# Supplementary Note: A Two-Helix Minibinder on the First Helices of a PRORP Pentacotripeptide-Repeat Region

## The covered surface

The binder covers a surface formed by the first two helices of the target and the loop between them. Apolar side chains line much of the first helix, charged residues are frequent along the second, and the connecting loop offers exposed backbone. The target is the pentacotripeptide-repeat region of a PRORP domain-containing protein from Spermatophyta. The structures and outcomes reported here are all computed; none was measured in an experiment.

Target sequence: MEFYTTLVQGAMIGYTPDGMEIAQDTLQKMTARGWFLNPRIGSELLTAASGETFGGFTTANYIWDTLQSRGIVPMSSAVEAYYKGLKERDIPENDPRLSQVTRVVNNLQRRFASGRPM

Starting binder, a 76-residue minibinder: MSKKKSYKNLTPEERAERLKKARKGFDILLEKGEILDKYLGELKKIFPPEVVEKEKRKVYSKLRKKLRNTKRRYLN

Predicted structure:
């Protein structure tokens, strides 16, 4: 648990292009070895990767896609961090990823906000 | 003393070589992490949680030092 999270987060510190590429490469190798994500680990990694300001956002997107493909629901704070990072990239409103993530954010807000519909 | 160039002053070939070394360094760290997970898993079978947790902190400290060195050498 901590070893793998430490490696990936360590590669991401500074958000250099090579560091983010190493983080994604390490995650792919961990996935190939049968490492299992859980909501807590997935949320920590997604939040960290979503702090990338300049770049393709590919590591954050990879983590999101991996969580979705495995049916793992990240914590709402991590989803919101990912959503904010996506919106900062000036993506078209009709983008399929942005639409999907927006839907997830709205569902989580409906579930956890008392008195808020949707 | 090896030649250390600023990242922005590297040729594409020099950047690729540093990235290759960084990947190799992270592969070694990943292997060490797997070995340590197995080691700590065996300790859990024998020792109480507080003993295992103390040993875990010790080996994580060593791993973090190696991680910082790898980053400084190849990702800085």
């Amino acid at each position: 648990m901590e070893f793998y999270t430490t490696l990936v987060q360590g590669a991401m510190i500074g958000y250099t292009p090579d560091g983010m590429e190493i983080a994604q490469d390490t995650l792919q190798k961990m996935t190939a070895r049968g490492w299992f994500l859980n909501p807590r680990i997935g949320s920590e990694l997604l939040t960290a990767a979503s702090g990338e300001t300049f770049g393709g956002f590919t590591t954050a997107n990879y983590i999101w896609d991996t969580l979705q493909s495995r049916g793992i629901v990240p914590m709402s704070s991590a989803v919101e961090a990912y959503y904010k990072g996506l919106k900062e990239r000036d993506i078209p409103e009709n983008d399929p990823r942005l639409s999907q993530v927006t839907r997830v954010v709205n569902n989580l807000q409906r579930r956890f906000a008392s008195g808020r519909p949707m | 003393m090896s030649k250390k160039k600023s990242y922005k002053n590297l040729t594409p070939e020099e950047r690729a070589e540093r990235l290759k070394k960084a990947r190799k360094g992270f592969d070694i760290l990943l292997e060490k992490g797997e070995i340590l997970d197995k080691y700590l898993g065996e300790l859990k079978k024998i020792f109480p949680p507080e003993v295992v947790e103390k040993e875990k902190r010790k080996v994580y400290s060593k791993l973090r030092k190696k991680l910082r060195n790898t980053k400084r050498r190849y990702l800085n």

In the starting model, binder helix 1 placed Phe26, Leu29 and Leu30 around target Leu7, while Arg23, Asp27 and Glu34 paired with charged target residues. Helix 2 set Tyr60 and Leu63 against target Phe3, Leu67 against Thr6 and Leu7, and Lys71 beside Gly10. Each candidate below was compared with the baseline, meaning the best design up to that point.

## The Leu7 pocket and the helix 2 flank

Candidate 1 carried A22V + F26Y on helix 1. Ala22 had rested on target Ile22, and Phe26 had filled a pocket formed by Leu7, Ala11 and Ile22. The candidate was far inferior by the score, and the baseline stayed in place. Its binding mode was not predicted reliably, so no new contacts can be described. The tyrosine hydroxyl may have suited this apolar pocket poorly, although the added bulk of Val22 cannot be excluded.

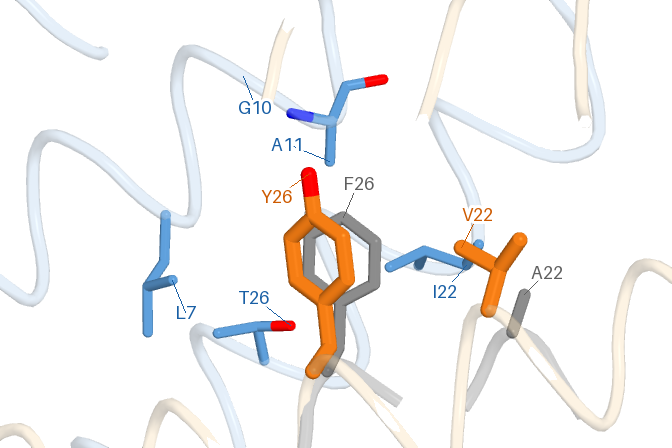
F26Y and A22V near target Leu7, Gly10, Ala11, Ile22 and Thr26, with old side chains in gray, new ones in orange and target residues in blue. Here and below, any dashes link polar atoms that lie close in one sampled model; the discussion ignores those that don't recur across predictions.

Candidate 2 combined V59I + Y60D + K71R on helix 2. Val59 had no steady contact, Tyr60 lay against target Phe3, and Lys71 hydrogen-bonded to the backbone of Gly10 and Ile13. By the score this too was far inferior, and the baseline was retained. The modelled complex was too uncertain to yield contacts. A likely contributor is Y60D, which would set a negative charge against an aromatic ring.

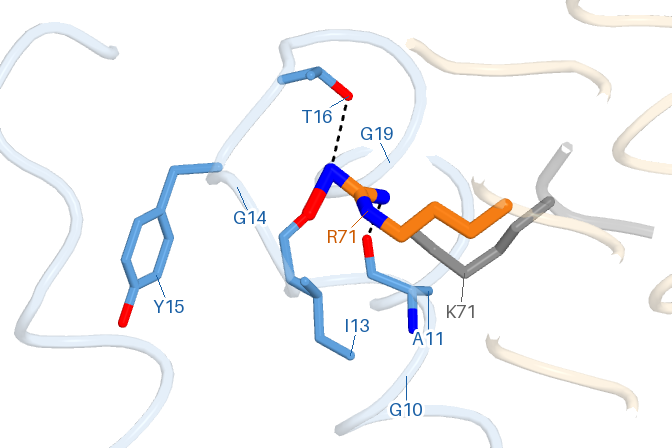
K71R beside target Gly10, Ala11, Ile13, Gly14, Tyr15, Thr16 and Gly19.

Candidate 3 brought together L29K + R64Q. Leu29 of helix 1 had covered target Leu7, while Arg64 of helix 2 had made only slight contact with Thr6. The score placed the pair far below the baseline, which did not change. No dependable arrangement emerged; a charged lysine facing Leu7 is the simpler suspect, but the two substitutions were not separated.

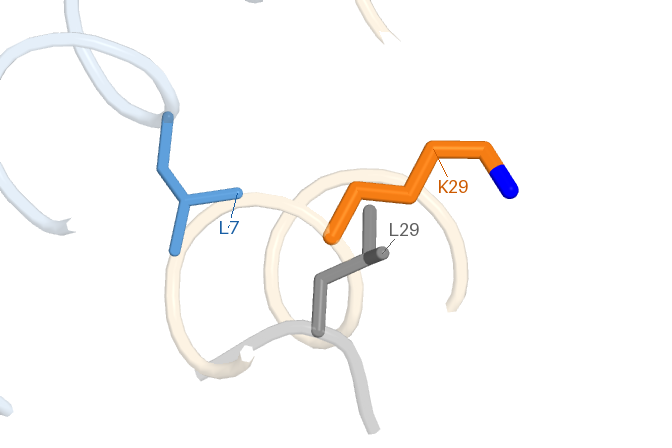
L29K laid onto the baseline's pose, with target Leu7.

Candidate 4 introduced F26P + V59F. Phe26 still occupied the pocket of Leu7, Ala11 and Ile22, and Val59 still lacked a steady partner. Far inferior by the score, the candidate was set aside, and its interface could not be modelled with confidence. Proline commonly disrupts helices, so F26P probably cost helix 1 some regularity as well as an aromatic side chain.

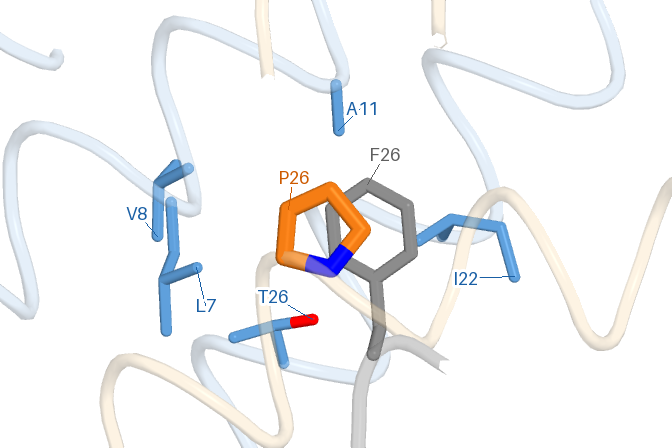
F26P laid onto the baseline's pose, with target Leu7, Val8, Ala11, Ile22 and Thr26.

## The Leu30 contact and its charged neighbors

Candidate 5 held four substitutions, L30S + E34Y + K56H + V59Y. Leu30 had touched target Tyr4, Leu7, Lys29 and Arg33; Glu34 had formed a salt bridge with Arg33 and lain against Tyr4; Lys56 had paired with Glu2; Val59 had no steady contact. The result was far inferior by the score, leaving the baseline untouched. With the pose unresolved, replacement contacts are unknown. The combined loss of an apolar side chain and an acidic partner for Arg33 offers a reasonable explanation, without assigning shares.

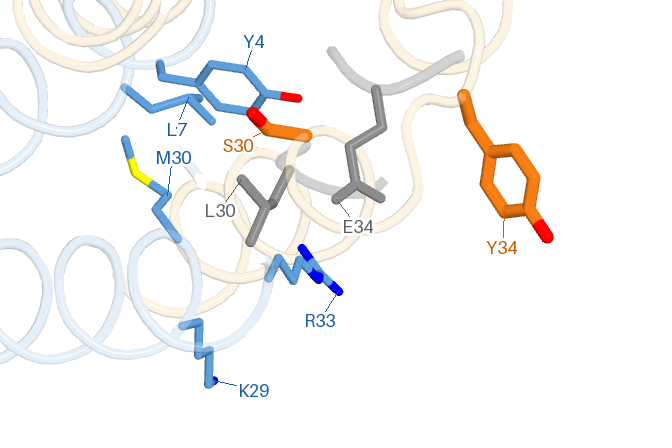
E34Y and L30S laid onto the baseline's pose, with target Tyr4, Leu7, Lys29, Met30 and Arg33.

Candidate 6 paired L30R + L36F, both on helix 1. Leu30 had the contacts just described, whereas Leu36 had no steady target contact. Again the score was far inferior and the baseline stood. The model gave no trustworthy interface. Arg30 would bring a positive charge close to target Lys29 and Arg33, a probable source of repulsion.

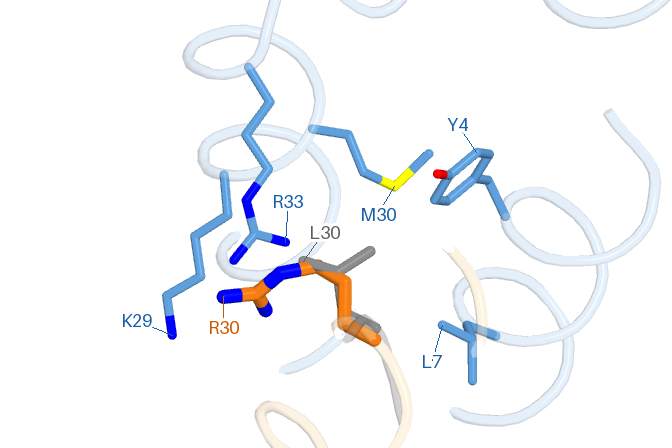
L30R laid onto the baseline's pose, with target Tyr4, Leu7, Lys29, Met30 and Arg33.

Candidate 7 contained two histidines, L19H + K71H. Leu19, near the start of helix 1, had lain against target Asp18 and Ile22; Lys71 had held the backbone of Gly10 and Ile13. Measured by the score, the candidate was far inferior, and neither substitution was kept. Its placement on the target was unclear. Histidine is shorter than lysine and often uncharged, so it may have been a weak substitute at position 71.

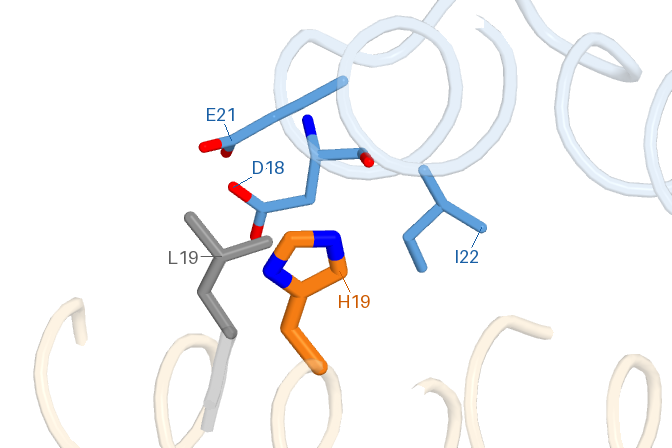
L19H near target Asp18, Glu21 and Ile22.

Candidate 8 joined L30S + G33I + K71E. Leu30 and Lys71 had their earlier contacts, and Gly33 only grazed target Phe3 and Tyr4. This candidate was also far inferior by the score, so the baseline persisted. No reliable new contacts were available. K71E reversed the charge at one site while L30S removed apolar surface at another, and either could have contributed; the effect of Ile33 remained hidden.

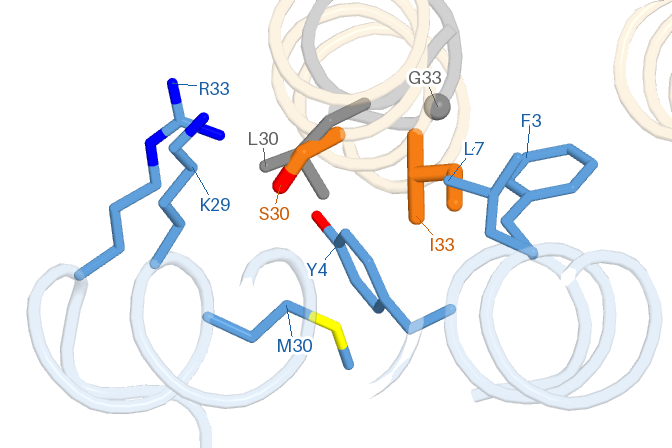
L30S and G33I laid onto the baseline's pose, with target Phe3, Tyr4, Leu7, Lys29, Met30 and Arg33.

## The glycine edge and the start of helix 1

Candidate 9 carried V59L + K71R. Val59 had no steady contact, and Lys71 had bonded to the backbone of Gly10 and Ile13 while resting on Gly10. The candidate was superior by the score, and both substitutions entered the baseline. Leu59 still had no steady contact; Arg71 now lay against Gly10 and Ile13. Arginine preserved the positive charge, but these contacts do not clearly explain the gain.

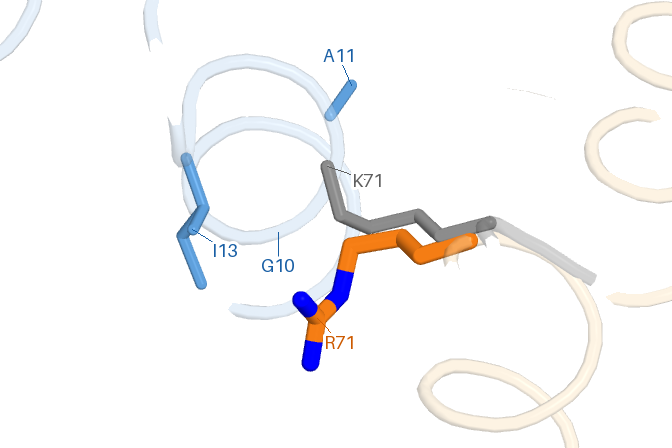
K71R near target Gly10, Ala11 and Ile13.

Candidate 10 added L19K + R23F + E31Q + R71T to that baseline. Leu19 had touched target Asp18 and Ile22, Arg23 had paired with Glu21 and contacted Ile22, Glu31 had no steady contact, and Arg71 had covered Gly10 and Ile13. The score fell far below the baseline, which was kept. The complex could not be placed with assurance. R23F removed the positive partner of Glu21, one plausible cause among four changes.

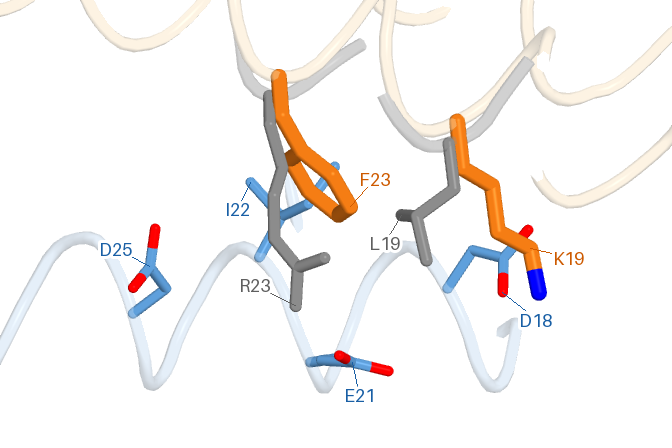
R23F and L19K laid onto the baseline's pose, with target Asp18, Glu21, Ile22 and Asp25.

Candidate 11 featured L19A + K24Q + L67Y + R71K. Leu19 and Arg71 had the contacts given above, Lys24 had none that was steady, and Leu67 of helix 2 had nestled against target Thr6 and Leu7. It proved far inferior by the score, and nothing was carried forward. The predicted pose was again unreliable. Ala19 is much smaller than leucine and Tyr67 much bulkier, so poorer fit at either site is possible.

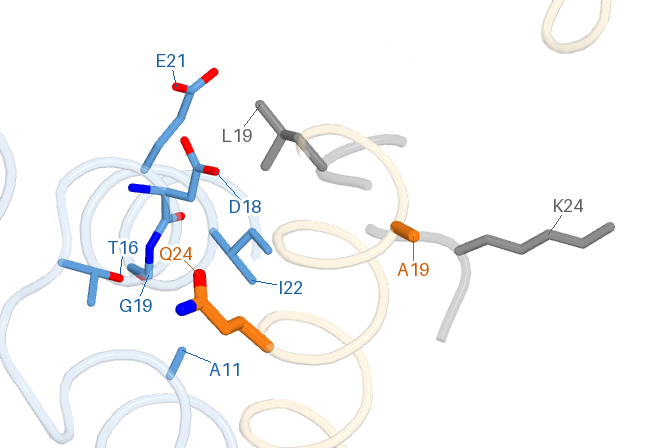
L19A and K24Q laid onto the baseline's pose, with target Ala11, Thr16, Asp18, Gly19, Glu21 and Ile22.

## The Phe3–Leu7 strip

Candidate 12 consisted of G33I + V52A + L67I. Gly33 had only brushed target Phe3, Val52 had no steady contact, and Leu67 had touched Thr6 and Leu7. By the score it was superior, and all three substitutions joined the baseline. Ile33 now lay against Phe3, Tyr4 and Leu7, while Ile67 reached Thr6, Leu7 and Gly10; Ala52 remained without steady contact. Leu36 and Leu40 also gained contact with Phe3, and Asp37 with Tyr4, though Arg71 no longer touched Gly10. The added apolar surface at position 33 probably helped, but no variant isolated it.

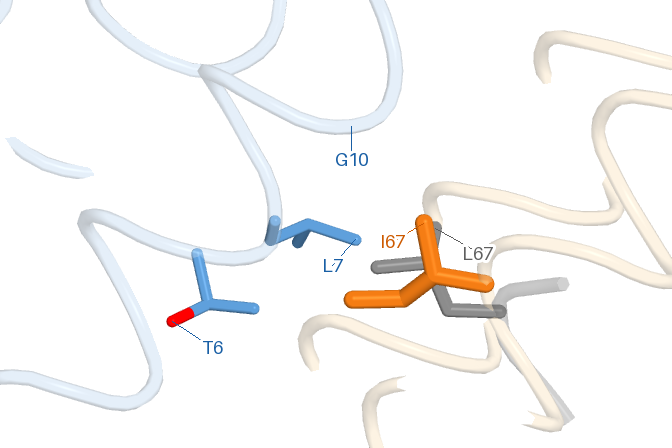
L67I near target Thr6, Leu7 and Gly10.

Candidate 13 tested E34R + I67V. Glu34 had bridged to target Arg33 and touched Tyr4, and Ile67 had its newly modelled contacts. The outcome was far inferior by the score, with the baseline unchanged. No interface could be read from the model. E34R would place like charges together at Arg33, a likely penalty, while valine's smaller size may have mattered less or more.

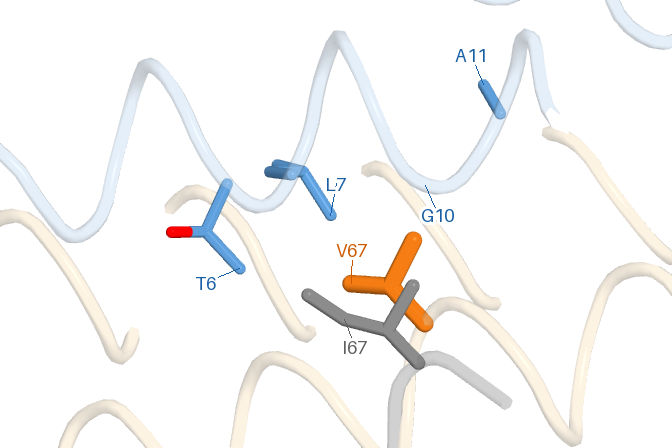
I67V laid onto the baseline's pose, with target Thr6, Leu7, Gly10 and Ala11.

Candidate 14 assembled S6P + L19H + Y60L + L75Q. Ser6, in the loop before helix 1, had no steady contact; Leu19 had touched target Asp18 and Ile22; Tyr60 had contacted Phe3 and Thr6, with a hydrogen bond to Thr6; Leu75 had rested on Asp18 and Gly19. The candidate was superior by the score, and all four substitutions were carried forward. His19 hydrogen-bonded to Asp18 and also touched Glu21 and Ile22, Leu60 lay against Glu2, Phe3 and Thr6, and Gln75 hydrogen-bonded to the backbone of Ile13. Pro6 had no steady contact. Better polar matching near Asp18 and Ile13 may have contributed, but credit cannot be divided.

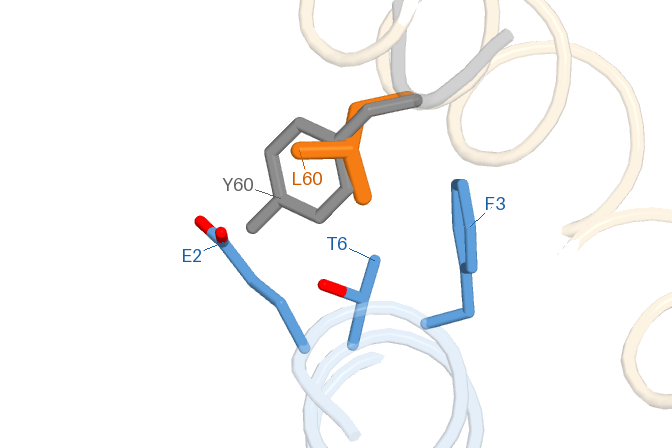
Y60L near target Glu2, Phe3 and Thr6.

## The polar and charged rim

Candidate 15 comprised H19R + E31Y + L36P + Y74F. His19 had its contacts with Asp18, Glu21 and Ile22; Glu31 had paired with target Arg33; Leu36 had touched Phe3; Tyr74 had hydrogen-bonded to the backbone of Ala11 and lain against Asp18, Gly19 and Ile22. It was far inferior by the score, and the baseline held. The new arrangement was indeterminate. Proline within helix 1 was a probable disruption, though the other losses could also have counted.

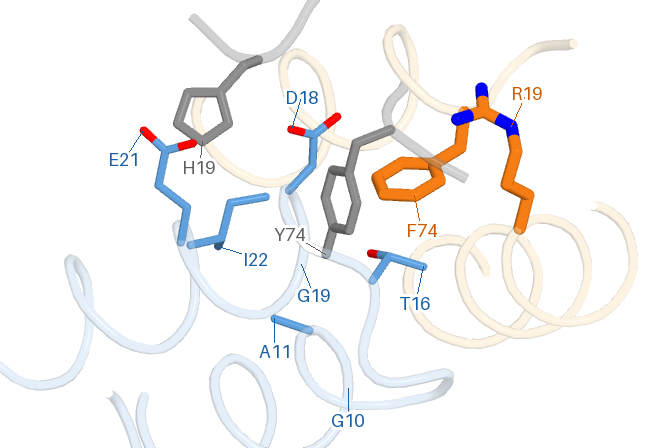
Y74F and H19R near target Gly10, Ala11, Thr16, Asp18, Gly19, Glu21 and Ile22.

Candidate 16 included D27T + D37N + R64G. Asp27 had formed a salt bridge with target Lys29 despite lying near Asp25, Asp37 had hydrogen-bonded to the backbone of Met1, and Arg64 had rested on Thr6. The score was far inferior, so the baseline remained. Its pose was not credible enough to supply contacts. Losing the negative partner of Lys29 is a likely factor, but not an isolated one.

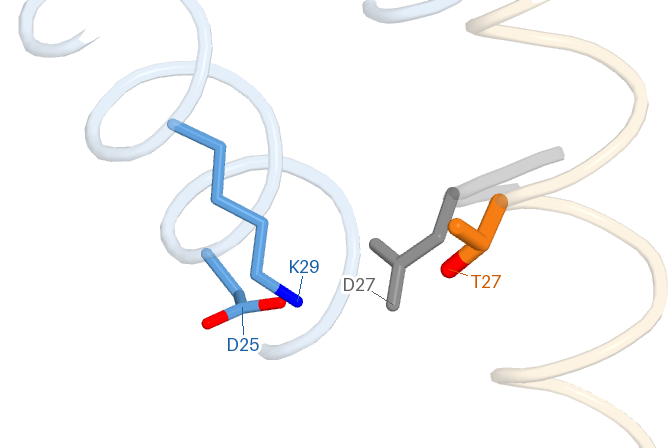
D27T laid onto the baseline's pose, with target Asp25 and Lys29.

The overall best was therefore candidate 14, far superior to the starting design by the score, with a confidently predicted interface.

Best design: MSKKKPYKNLTPEERAERHKKARKGFDILLEKIEILDKYLGELKKIFPPEVAEKEKRKLLSKLRKKIRNTRRRYQN

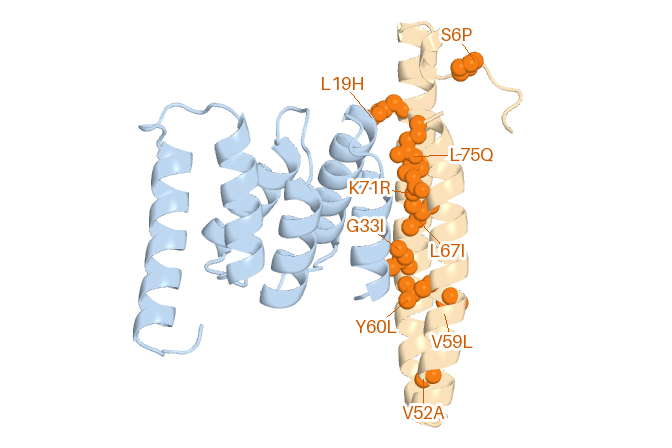
The whole final complex, with the target in pale blue, the binder in pale orange and the side chains that differ from the start as orange spheres.

## What this surface asks of a binder

The predictions favor an apolar core against target Phe3, Tyr4, Leu7, Ala11 and Ile22. In the best design, Phe26, Leu29, Leu30, Ile33, Leu60, Leu63 and Ile67 carried most of it. Polar, charged or helix-breaking replacements at positions 26, 29 and 30 appeared only in far inferior candidates. At position 67, leucine and isoleucine were both accepted, whereas tyrosine and valine occurred in failures.

Around this core, the predictions favor complementary charge: Arg23 toward Glu21 and Asp25, Asp27 toward Lys29, Glu31 and Glu34 toward Arg33, and Lys56 toward Glu2. Near the loop, position 71 favored a long, basic side chain, while Tyr74 and Gln75 supplied hydrogen bonds to exposed backbone. Position 19 accepted leucine or histidine, but lysine, alanine and arginine appeared only in failures.

The predictions advise against positive charge facing Arg33, negative charge against Phe3, and proline within helix 1. Every candidate combined substitutions, so these remain guides to position and chemistry, not measured contributions of single residues.